Engineer: One glutamate, on a short helix of a TGS domain-containing protein, pairs with two arginines of an antibody Fv.

The target sequence is: MMEVWSVEEYVEVELPNGEVKRVSGELTAEGIKEIARNIGVKKFTVEMNGELLTPEDFPITSGRVIIKEYNEAK

The starting Fv is: VH: EVQLVESGGGLVQPDGSLRLSCAVSGYTISGNSRINWIRQTPGKGLEWVASVWQTSGKHYNPSVKGRITISRDGSKNTFYLQMNSLRAEDTAVYYCAKILGATEPGGMDVWGQGTLVTVSS VL: DIQLTQSPSSLSASVGDRVTITCRASKSVDFSILTTLNWYQQKPGRAPKLLIYAASNLQSGVPSRFSGSGSGTDFTLTISSLQPEDFATYYCQQRNSRPLTFGQGTKVEIK

Modelled complex:
Amino acid sequence: MMEVWSVEEYVEVELPNGEVKRVSGELTAEGIKEIARNIGVKKFTVEMNGELLTPEDFPITSGRVIIKEYNEAK
Amino acid sequence: EVQLVESGGGLVQPDGSLRLSCAVSGYTISGNSRINWIRQTPGKGLEWVASVWQTSGKHYNPSVKGRITISRDGSKNTFYLQMNSLRAEDTAVYYCAKILGATEPGGMDVWGQGTLVTVSS
Amino acid sequence: DIQLTQSPSSLSASVGDRVTITCRASKSVDFSILTTLNWYQQKPGRAPKLLIYAASNLQSGVPSRFSGSGSGTDFTLTISSLQPEDFATYYCQQRNSRPLTFGQGTKVEIK
Repeated sequence: MMEVWSVEEYVEVELPNGEVKRVSGELTAEGIKEIARNIGVKKFTVEMNGELLTPEDFPITSGRVIIKEYNEAK
Repeated sequence: EVQLVESGGGLVQPDGSLRLSCAVSGYTISGNSRINWIRQTPGKGLEWVASVWQTSGKHYNPSVKGRITISRDGSKNTFYLQMNSLRAEDTAVYYCAKILGATEPGGMDVWGQGTLVTVSS
Repeated sequence: DIQLTQSPSSLSASVGDRVTITCRASKSVDFSILTTLNWYQQKPGRAPKLLIYAASNLQSGVPSRFSGSGSGTDFTLTISSLQPEDFATYYCQQRNSRPLTFGQGTKVEIK
């Protein structure tokens, strides 16, 4: 029997080092901040499908989000 | 030059329905276009109603959820706002507005002229 | 929900005056390096016009007498030398969370 009802909502989060984590359920703006904090990244941007996400786009319920470390240009 | 033109407003009875249009010119709409519907009344000022963007989908203010639906028709280069079960408090000027430069944090930099919806008995 | 409270609700000033309008958010509108607070001008019978985005960036075509500052919860729009065409209502607006919200507006009247 295929797992029709057991299909979990999850979001993939690609970290700056290329590692991908899964977040069960929805990914909130707070969740992204926590992930960044846990890997020691203080300044970051978040992208999805090549577009910058703003906080209004959260929560994200599916797909792949990319955390990029922000390096301020001089 | 990007332009937005709202139409479809008018007088409607309570519990009635109305479909607003936001005709787009200056680019071909795609899933990447961020469109917002904003309404304005003297009493409540500017109020966000709904938005659509392919990445995060369709979103609605809780005050209108379940009565309002955003859609689009690429062949007509137009977004729509379907409004059902209309109430007196839905009386407002309705604007569609766009954020240019989806890869940058911006505001709503292109607005239509607005279309008036009046809900009366 | 993030509530935005503007101060003052209305003001009268003379041409050439420096005008300052504040916007206070009930919660921070920062997200890492992003500040999602925008300012709009609206004249009677017209749609709002974007002046300032991301707290401090001047929108193209907007006169340099307009400036924005602030972060977190406290924001300011400044008109350095008020002109007759600046008679309008000014709104702040946040994109930090849904629902998107606007301030109640500040009406600027020119003496």

Analyst: That glutamate is E56. Target residues have no prefix, while H: and L: mark the binder's heavy and light chains, each numbered sequentially. Every structure and binding effect here is computed rather than measured.

Engineer: In CDR-L1, L:F31 nestles among A29, I32, K33, F44, V46 and P55, while L:S32 touches F44 and hydrogen-bonds to its backbone. What is expected of L:F31→V + L:S32→T?

Analyst: Likely impaired binding relative to the start, with no reliable pose. Valine may be too small for that largely hydrophobic patch.

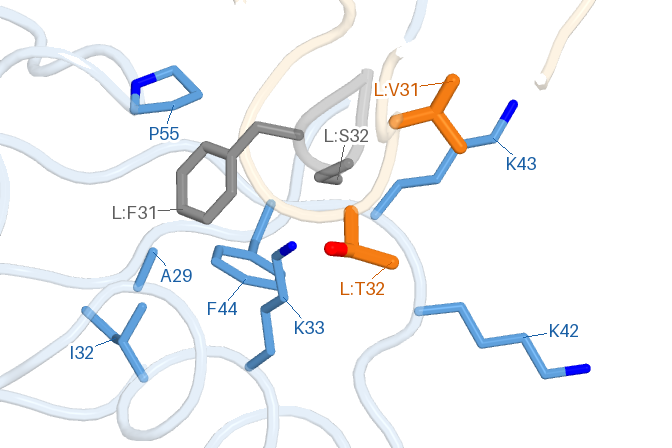
L:F31→V + L:S32→T near A29, F44 and P55, with old side chains gray, new ones orange and target residues blue. Only one of the repeated predictions is pictured each time, with dashes for its possible hydrogen bonds; the text follows the consensus of the predictions, so the two can differ.

Engineer: H:E104 in CDR-H3 grazes L52. Does H:E104→K + L:S32→R, which also replaces the serine at F44, strengthen binding?

Analyst: No, predicted binding weakens, and the pose is uncertain. The arginine might be repelled by nearby K33, K42 and K43.

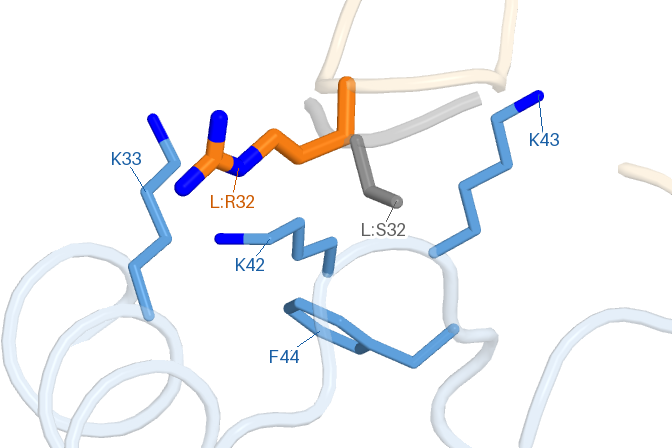
L:S32→R near K33, K42, K43 and F44.

Engineer: L:L100 in CDR-L3 rests against E56. Should L:F31→L + L:L100→V, changing it and the ring at A29, go into affinity maturation?

Analyst: No; it is predicted to undermine binding. No clear pose emerges, but both substitutions shrink side chains and could leave gaps.

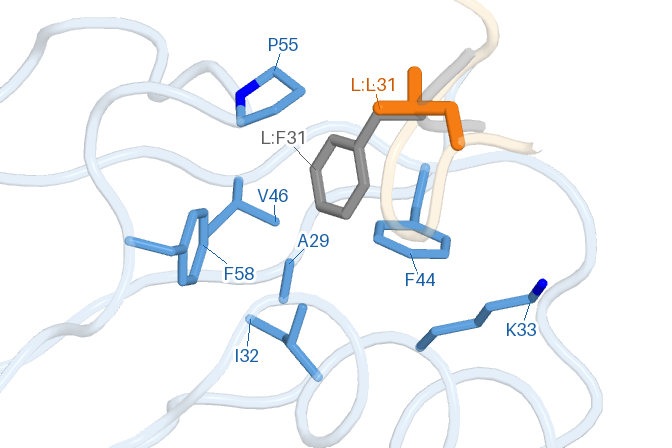
L:F31→L near A29, I32, F44 and P55.

Engineer: H:R34 in CDR-H1 forms salt bridges with E56 and D57, H:T103 brushes L52, and L:F31 occupies the hydrophobic patch. Weaker or stronger: H:R34→G + H:T103→A + L:F31→Y?

Analyst: Far weaker in the prediction, with no dependable pose. Losing the salt bridges is a plausible cause, though three changes share the result.

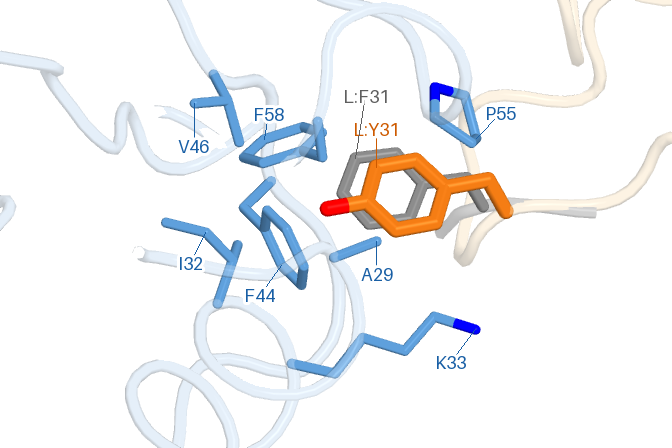
L:F31→Y near A29, F44, P55 and F58.

Engineer: H:S56 in CDR-H2 has no stable contact, and H:A102 skims L52. Give me the outlook for H:R34→T + H:S56→D + H:A102→F, again replacing the bridging arginine.

Analyst: Binding is likely much impaired, and the pose is unresolved. Both candidates lacking H:R34 fare badly, suggesting that the acidic helix needs its positive charge.

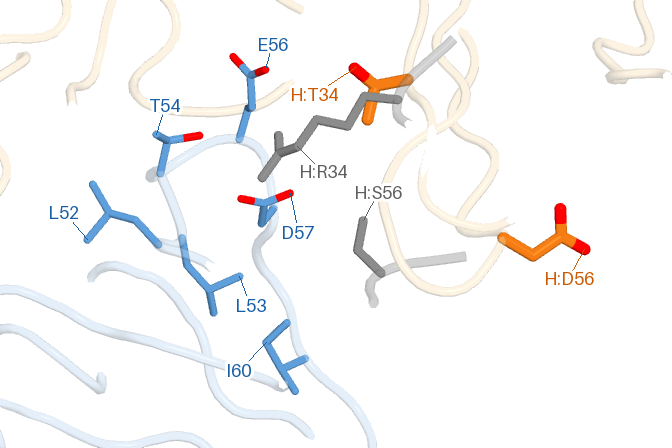
H:R34→T + H:S56→D with E56, D57 and I60.

Engineer: Does H:T55→E + H:S56→D improve binding? Neither original residue holds a steady contact.

Analyst: No; predicted binding about matches the start, which remains the running best. Neither acid engages the target, perhaps explaining the tolerance, although hydrogen bonds from H:W53 to E51 and L:R95 to E56 disappear.

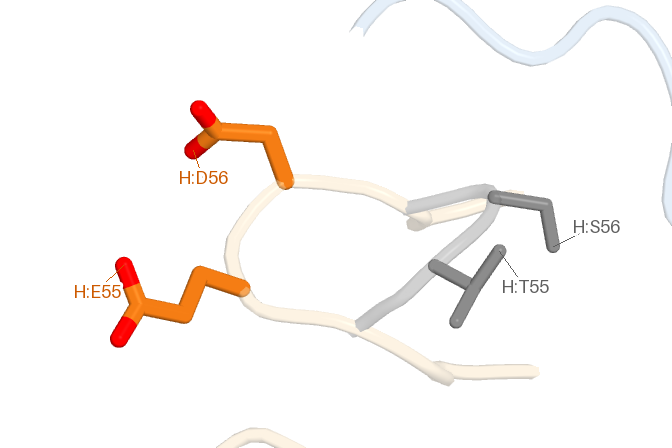
H:T55→E + H:S56→D, with the old binder laid onto the new pose and no target residue close enough to draw.

Engineer: L:R95 touches T54 and holds E56 by a salt bridge and a backbone hydrogen bond. L:R98 bonds to the backbones of E56 and F58. Should we adopt L:R95→D + L:R98→L?

Analyst: No; modelled binding drops sharply, without a trustworthy pose. Aspartate probably repels E56, and leucine's side chain cannot donate hydrogen bonds.

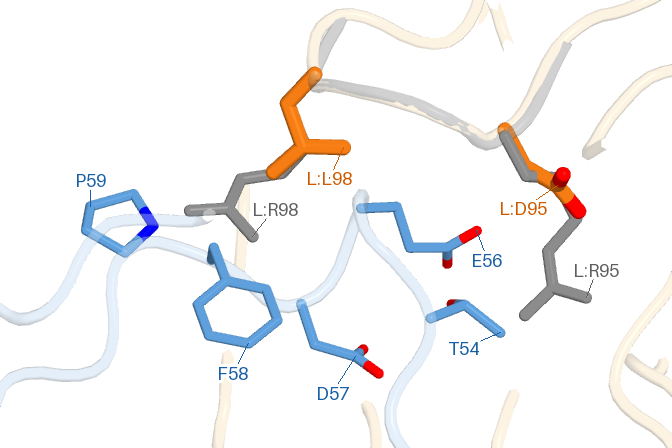
L:R95→D + L:R98→L laid onto the earlier pose, near T54, E56 and F58.

Engineer: H:W53 lies against E51, L53 and D57 and hydrogen-bonds to E51. L:T36 just reaches P55, and L:R95 pairs with E56. Weaker or stronger: H:W53→K + L:T36→I + L:R95→N?

Analyst: Weaker, as computed. The new contacts are uncertain, but giving up a broad ring and a salt bridge could account for it.

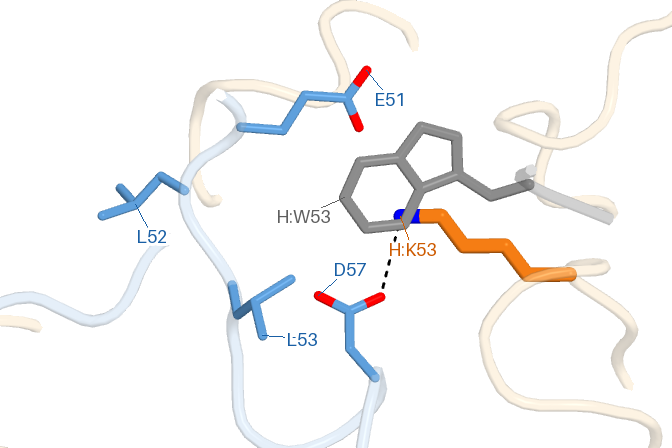
H:W53→K near E51, L53 and D57.

Engineer: L:D30 has no lasting contact, while L:I33 sits against K43, T45 and Y70. What about L:D30→A + L:I33→V + L:R95→L, which also changes E56's partner?

Analyst: Likely much impaired binding, with no settled pose. Every candidate replacing L:R95 loses, which points to its charge, though none changes it alone.

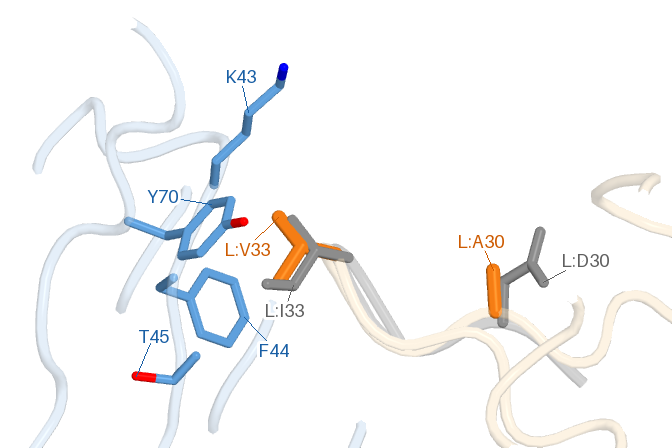
L:D30→A + L:I33→V with K43, T45 and Y70.

Engineer: L:N96 leans on P55, and L:I33 on the surface around T45. Does L:I33→L + L:N96→D bring stronger binding?

Analyst: No, binding is expected to weaken. The pose is unclear, but aspartate would add negative charge near the acidic helix.

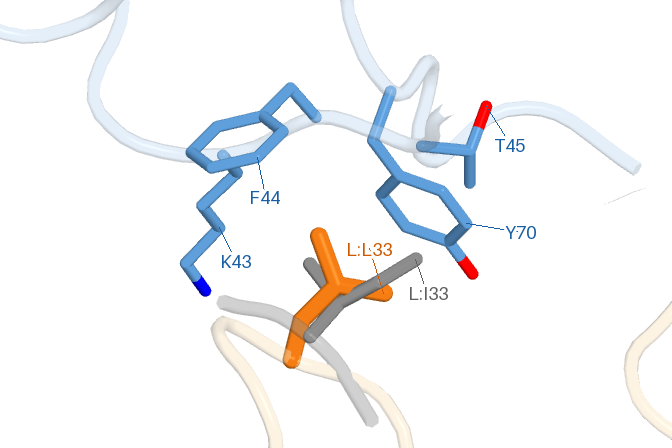
L:I33→L near K43, T45 and Y70.

Engineer: Should L:S32→A + L:L100→G go forward, altering the contacts with F44 and E56 respectively?

Analyst: No; predicted binding suffers, and no firm pose results. Glycine removes the side chain resting on E56, echoing the earlier candidate with valine there.

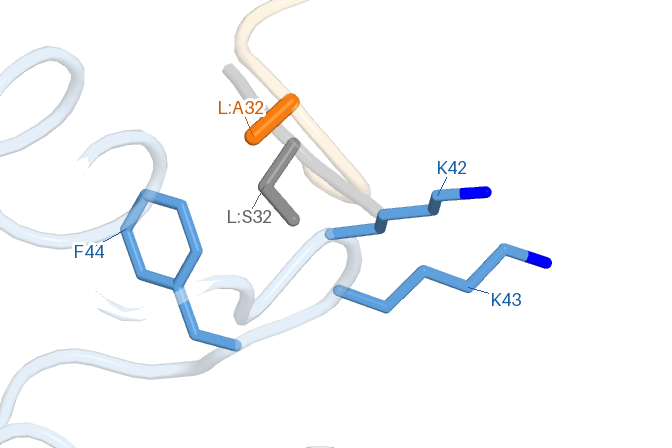
L:S32→A near K42, K43 and F44.

Engineer: H:P105 lightly meets L52. Weaker or stronger: H:P105→L + L:I33→L + L:N96→S, revisiting the contacts at T45 and P55?

Analyst: Weaker by prediction, with the geometry in doubt. Both candidates with leucine at L:33 lose, so isoleucine's shape may matter. The start is still the running best.

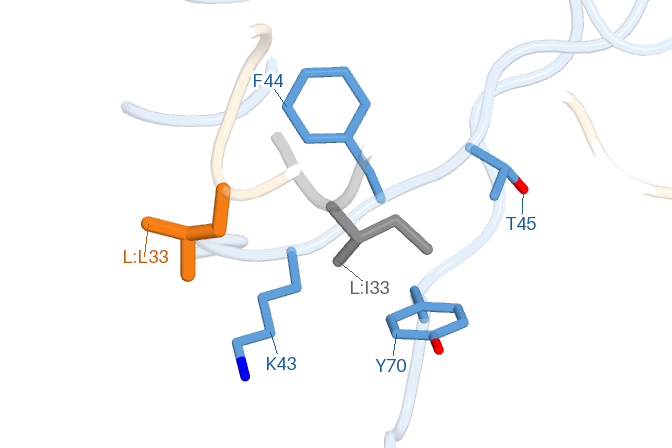
L:I33→L beside K43, F44, T45 and Y70.

Engineer: H:G106 in CDR-H3 makes no consistent contact, and L:N96 touches P55. Report the expected outcome of H:G106→R + L:N96→Q.

Analyst: Likely improved binding, making this the running best. L:Q96 keeps P55 and adds a backbone-to-backbone hydrogen bond with E56. H:R106 finds no steady partner, but H:A102 now touches E51 and pairs backbones with L52, while H:P105 settles against L52. CDR-H3 may sit better, though neither substitution can take sole credit.

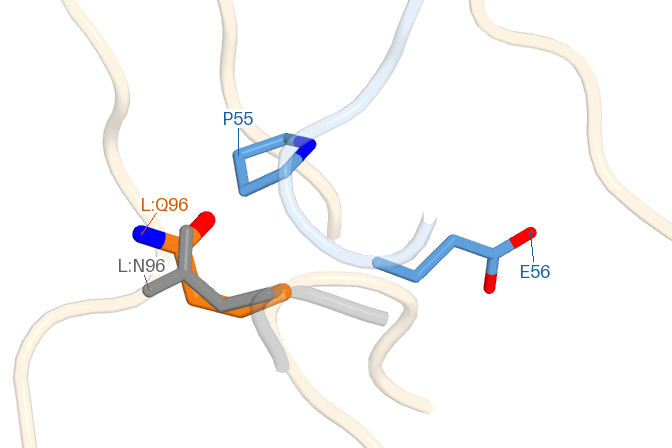
L:N96→Q near P55 and E56.

Engineer: Now L:F31 touches A29, K33, F44 and P55, and L:S32 bonds to the K42 and F44 backbones. With H:A102 at E51 and L52, does H:A102→S + L:F31→W + L:S32→I strengthen binding?

Analyst: Yes, stronger binding is predicted, and all three carry forward. L:W31 covers A29, K33, T54, P55 and F58 and hydrogen-bonds to the L53 backbone. L:I32 touches F44 without serine's hydrogen bonds. H:S102 keeps the L52 bond but loses E51. L:I33 gains F44 and L:R98 presses against E56, while L:R95 loses its backbone bond there. The larger ring, with its hydrogen-bond donor, may outweigh the losses.

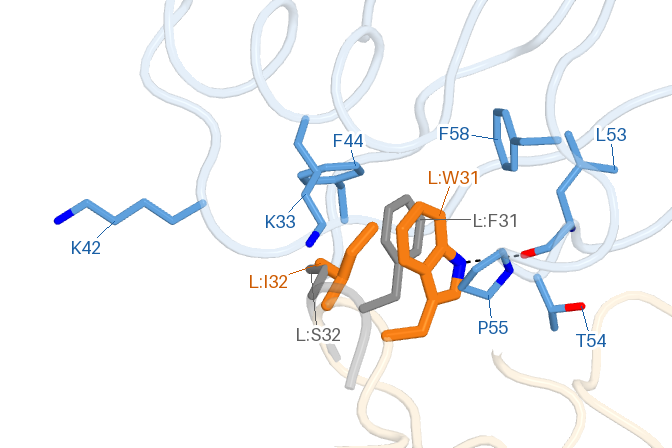
L:F31→W + L:S32→I near K33, F44, L53, P55 and F58.

Engineer: H:G101 grazes E51, and L:L100 rests on E56. Should H:G101→P + L:L100→F join the maturation round?

Analyst: Optional; predicted binding seems unaffected, so the running best stays. Proline meets E51, phenylalanine retains E56, H:W53 reaches E56, and both H:W53 and H:T55 bond to D57. Packing lost at L53, F44 and T54 may offset those gains.

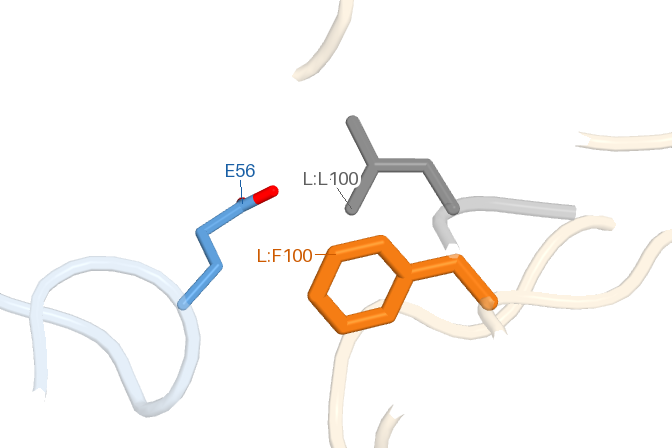
L:L100→F beside E56.

Engineer: H:N32 in CDR-H1 brushes N49 and E51, and H:G57 in CDR-H2 has no regular contact. Weaker or stronger: H:N32→S + H:G57→T?

Analyst: Stronger in the model, so both are kept. H:S32 only skims E51 and H:T57 has no stable partner, so the contacts don't explain the gain.

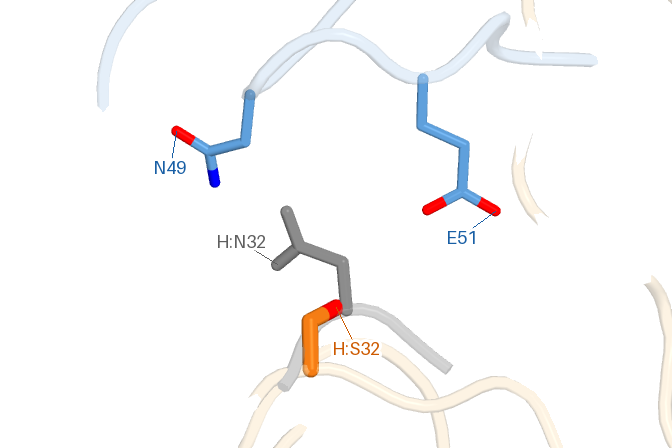
H:N32→S near N49 and E51.

Engineer: H:G101 just reaches E51, and H:P105 lies against L52. What is the forecast for H:G101→K + H:P105→K?

Analyst: Likely impaired binding relative to the running best. H:K101 finds no steady contact, H:K105 retains L52, and L:W31 gains the target's I32, but H:W53 loses its hydrogen bond to E51. The lysines form no salt bridges, and replacing glycine and proline may disturb the loop's shape.

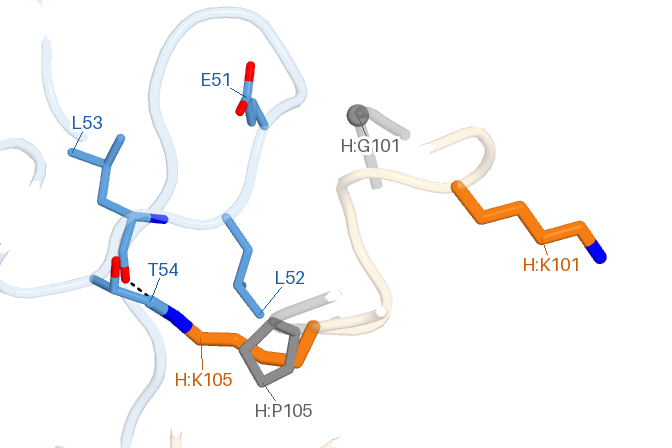
H:G101→K + H:P105→K near E51 and L52.

Engineer: Which design is best overall?

Analyst: The one carrying H:N32→S + H:G57→T + H:A102→S + H:G106→R + L:F31→W + L:S32→I + L:N96→Q. It is predicted to bind far better than the start, with moderate confidence in its interface.

Its sequence is: VH: EVQLVESGGGLVQPDGSLRLSCAVSGYTISGSSRINWIRQTPGKGLEWVASVWQTSTKHYNPSVKGRITISRDGSKNTFYLQMNSLRAEDTAVYYCAKILGSTEPRGMDVWGQGTLVTVSS VL: DIQLTQSPSSLSASVGDRVTITCRASKSVDWIILTTLNWYQQKPGRAPKLLIYAASNLQSGVPSRFSGSGSGTDFTLTISSLQPEDFATYYCQQRQSRPLTFGQGTKVEIK

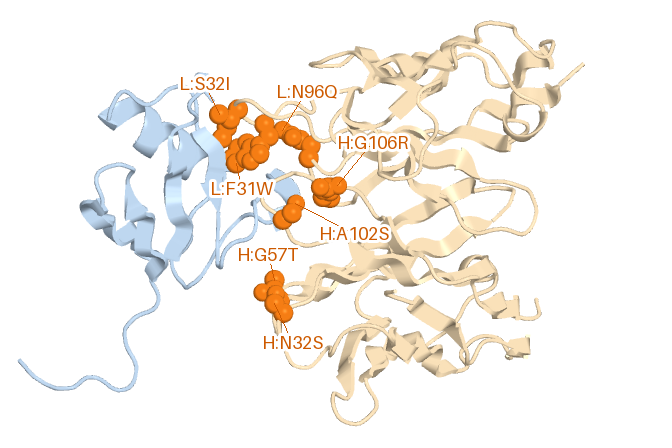
The final complex, with the target pale blue, the binder pale orange and side chains that differ from the start as orange spheres.

Engineer: What does this target want from a binder?

Analyst: The predictions favor arginines around the acidic helix: H:R34 bridging E51, E56 and D57, L:R95 pairing with E56, and L:R98 bonding to the backbone. Around them, they favor large aromatics at L:31 and H:53, isoleucines at L:32 and L:33 along F44 and T45, glutamine at L:96, a bulky hydrophobic side chain at L:100, and CDR-H3 holding L52 through H:P105 and the H:S102 backbone.

They argue against removing those arginines, shrinking L:31 or L:100, putting acids at L:95 or L:96, or adding lysines to CDR-H3. Because every candidate combines substitutions, each single-position preference remains an inference.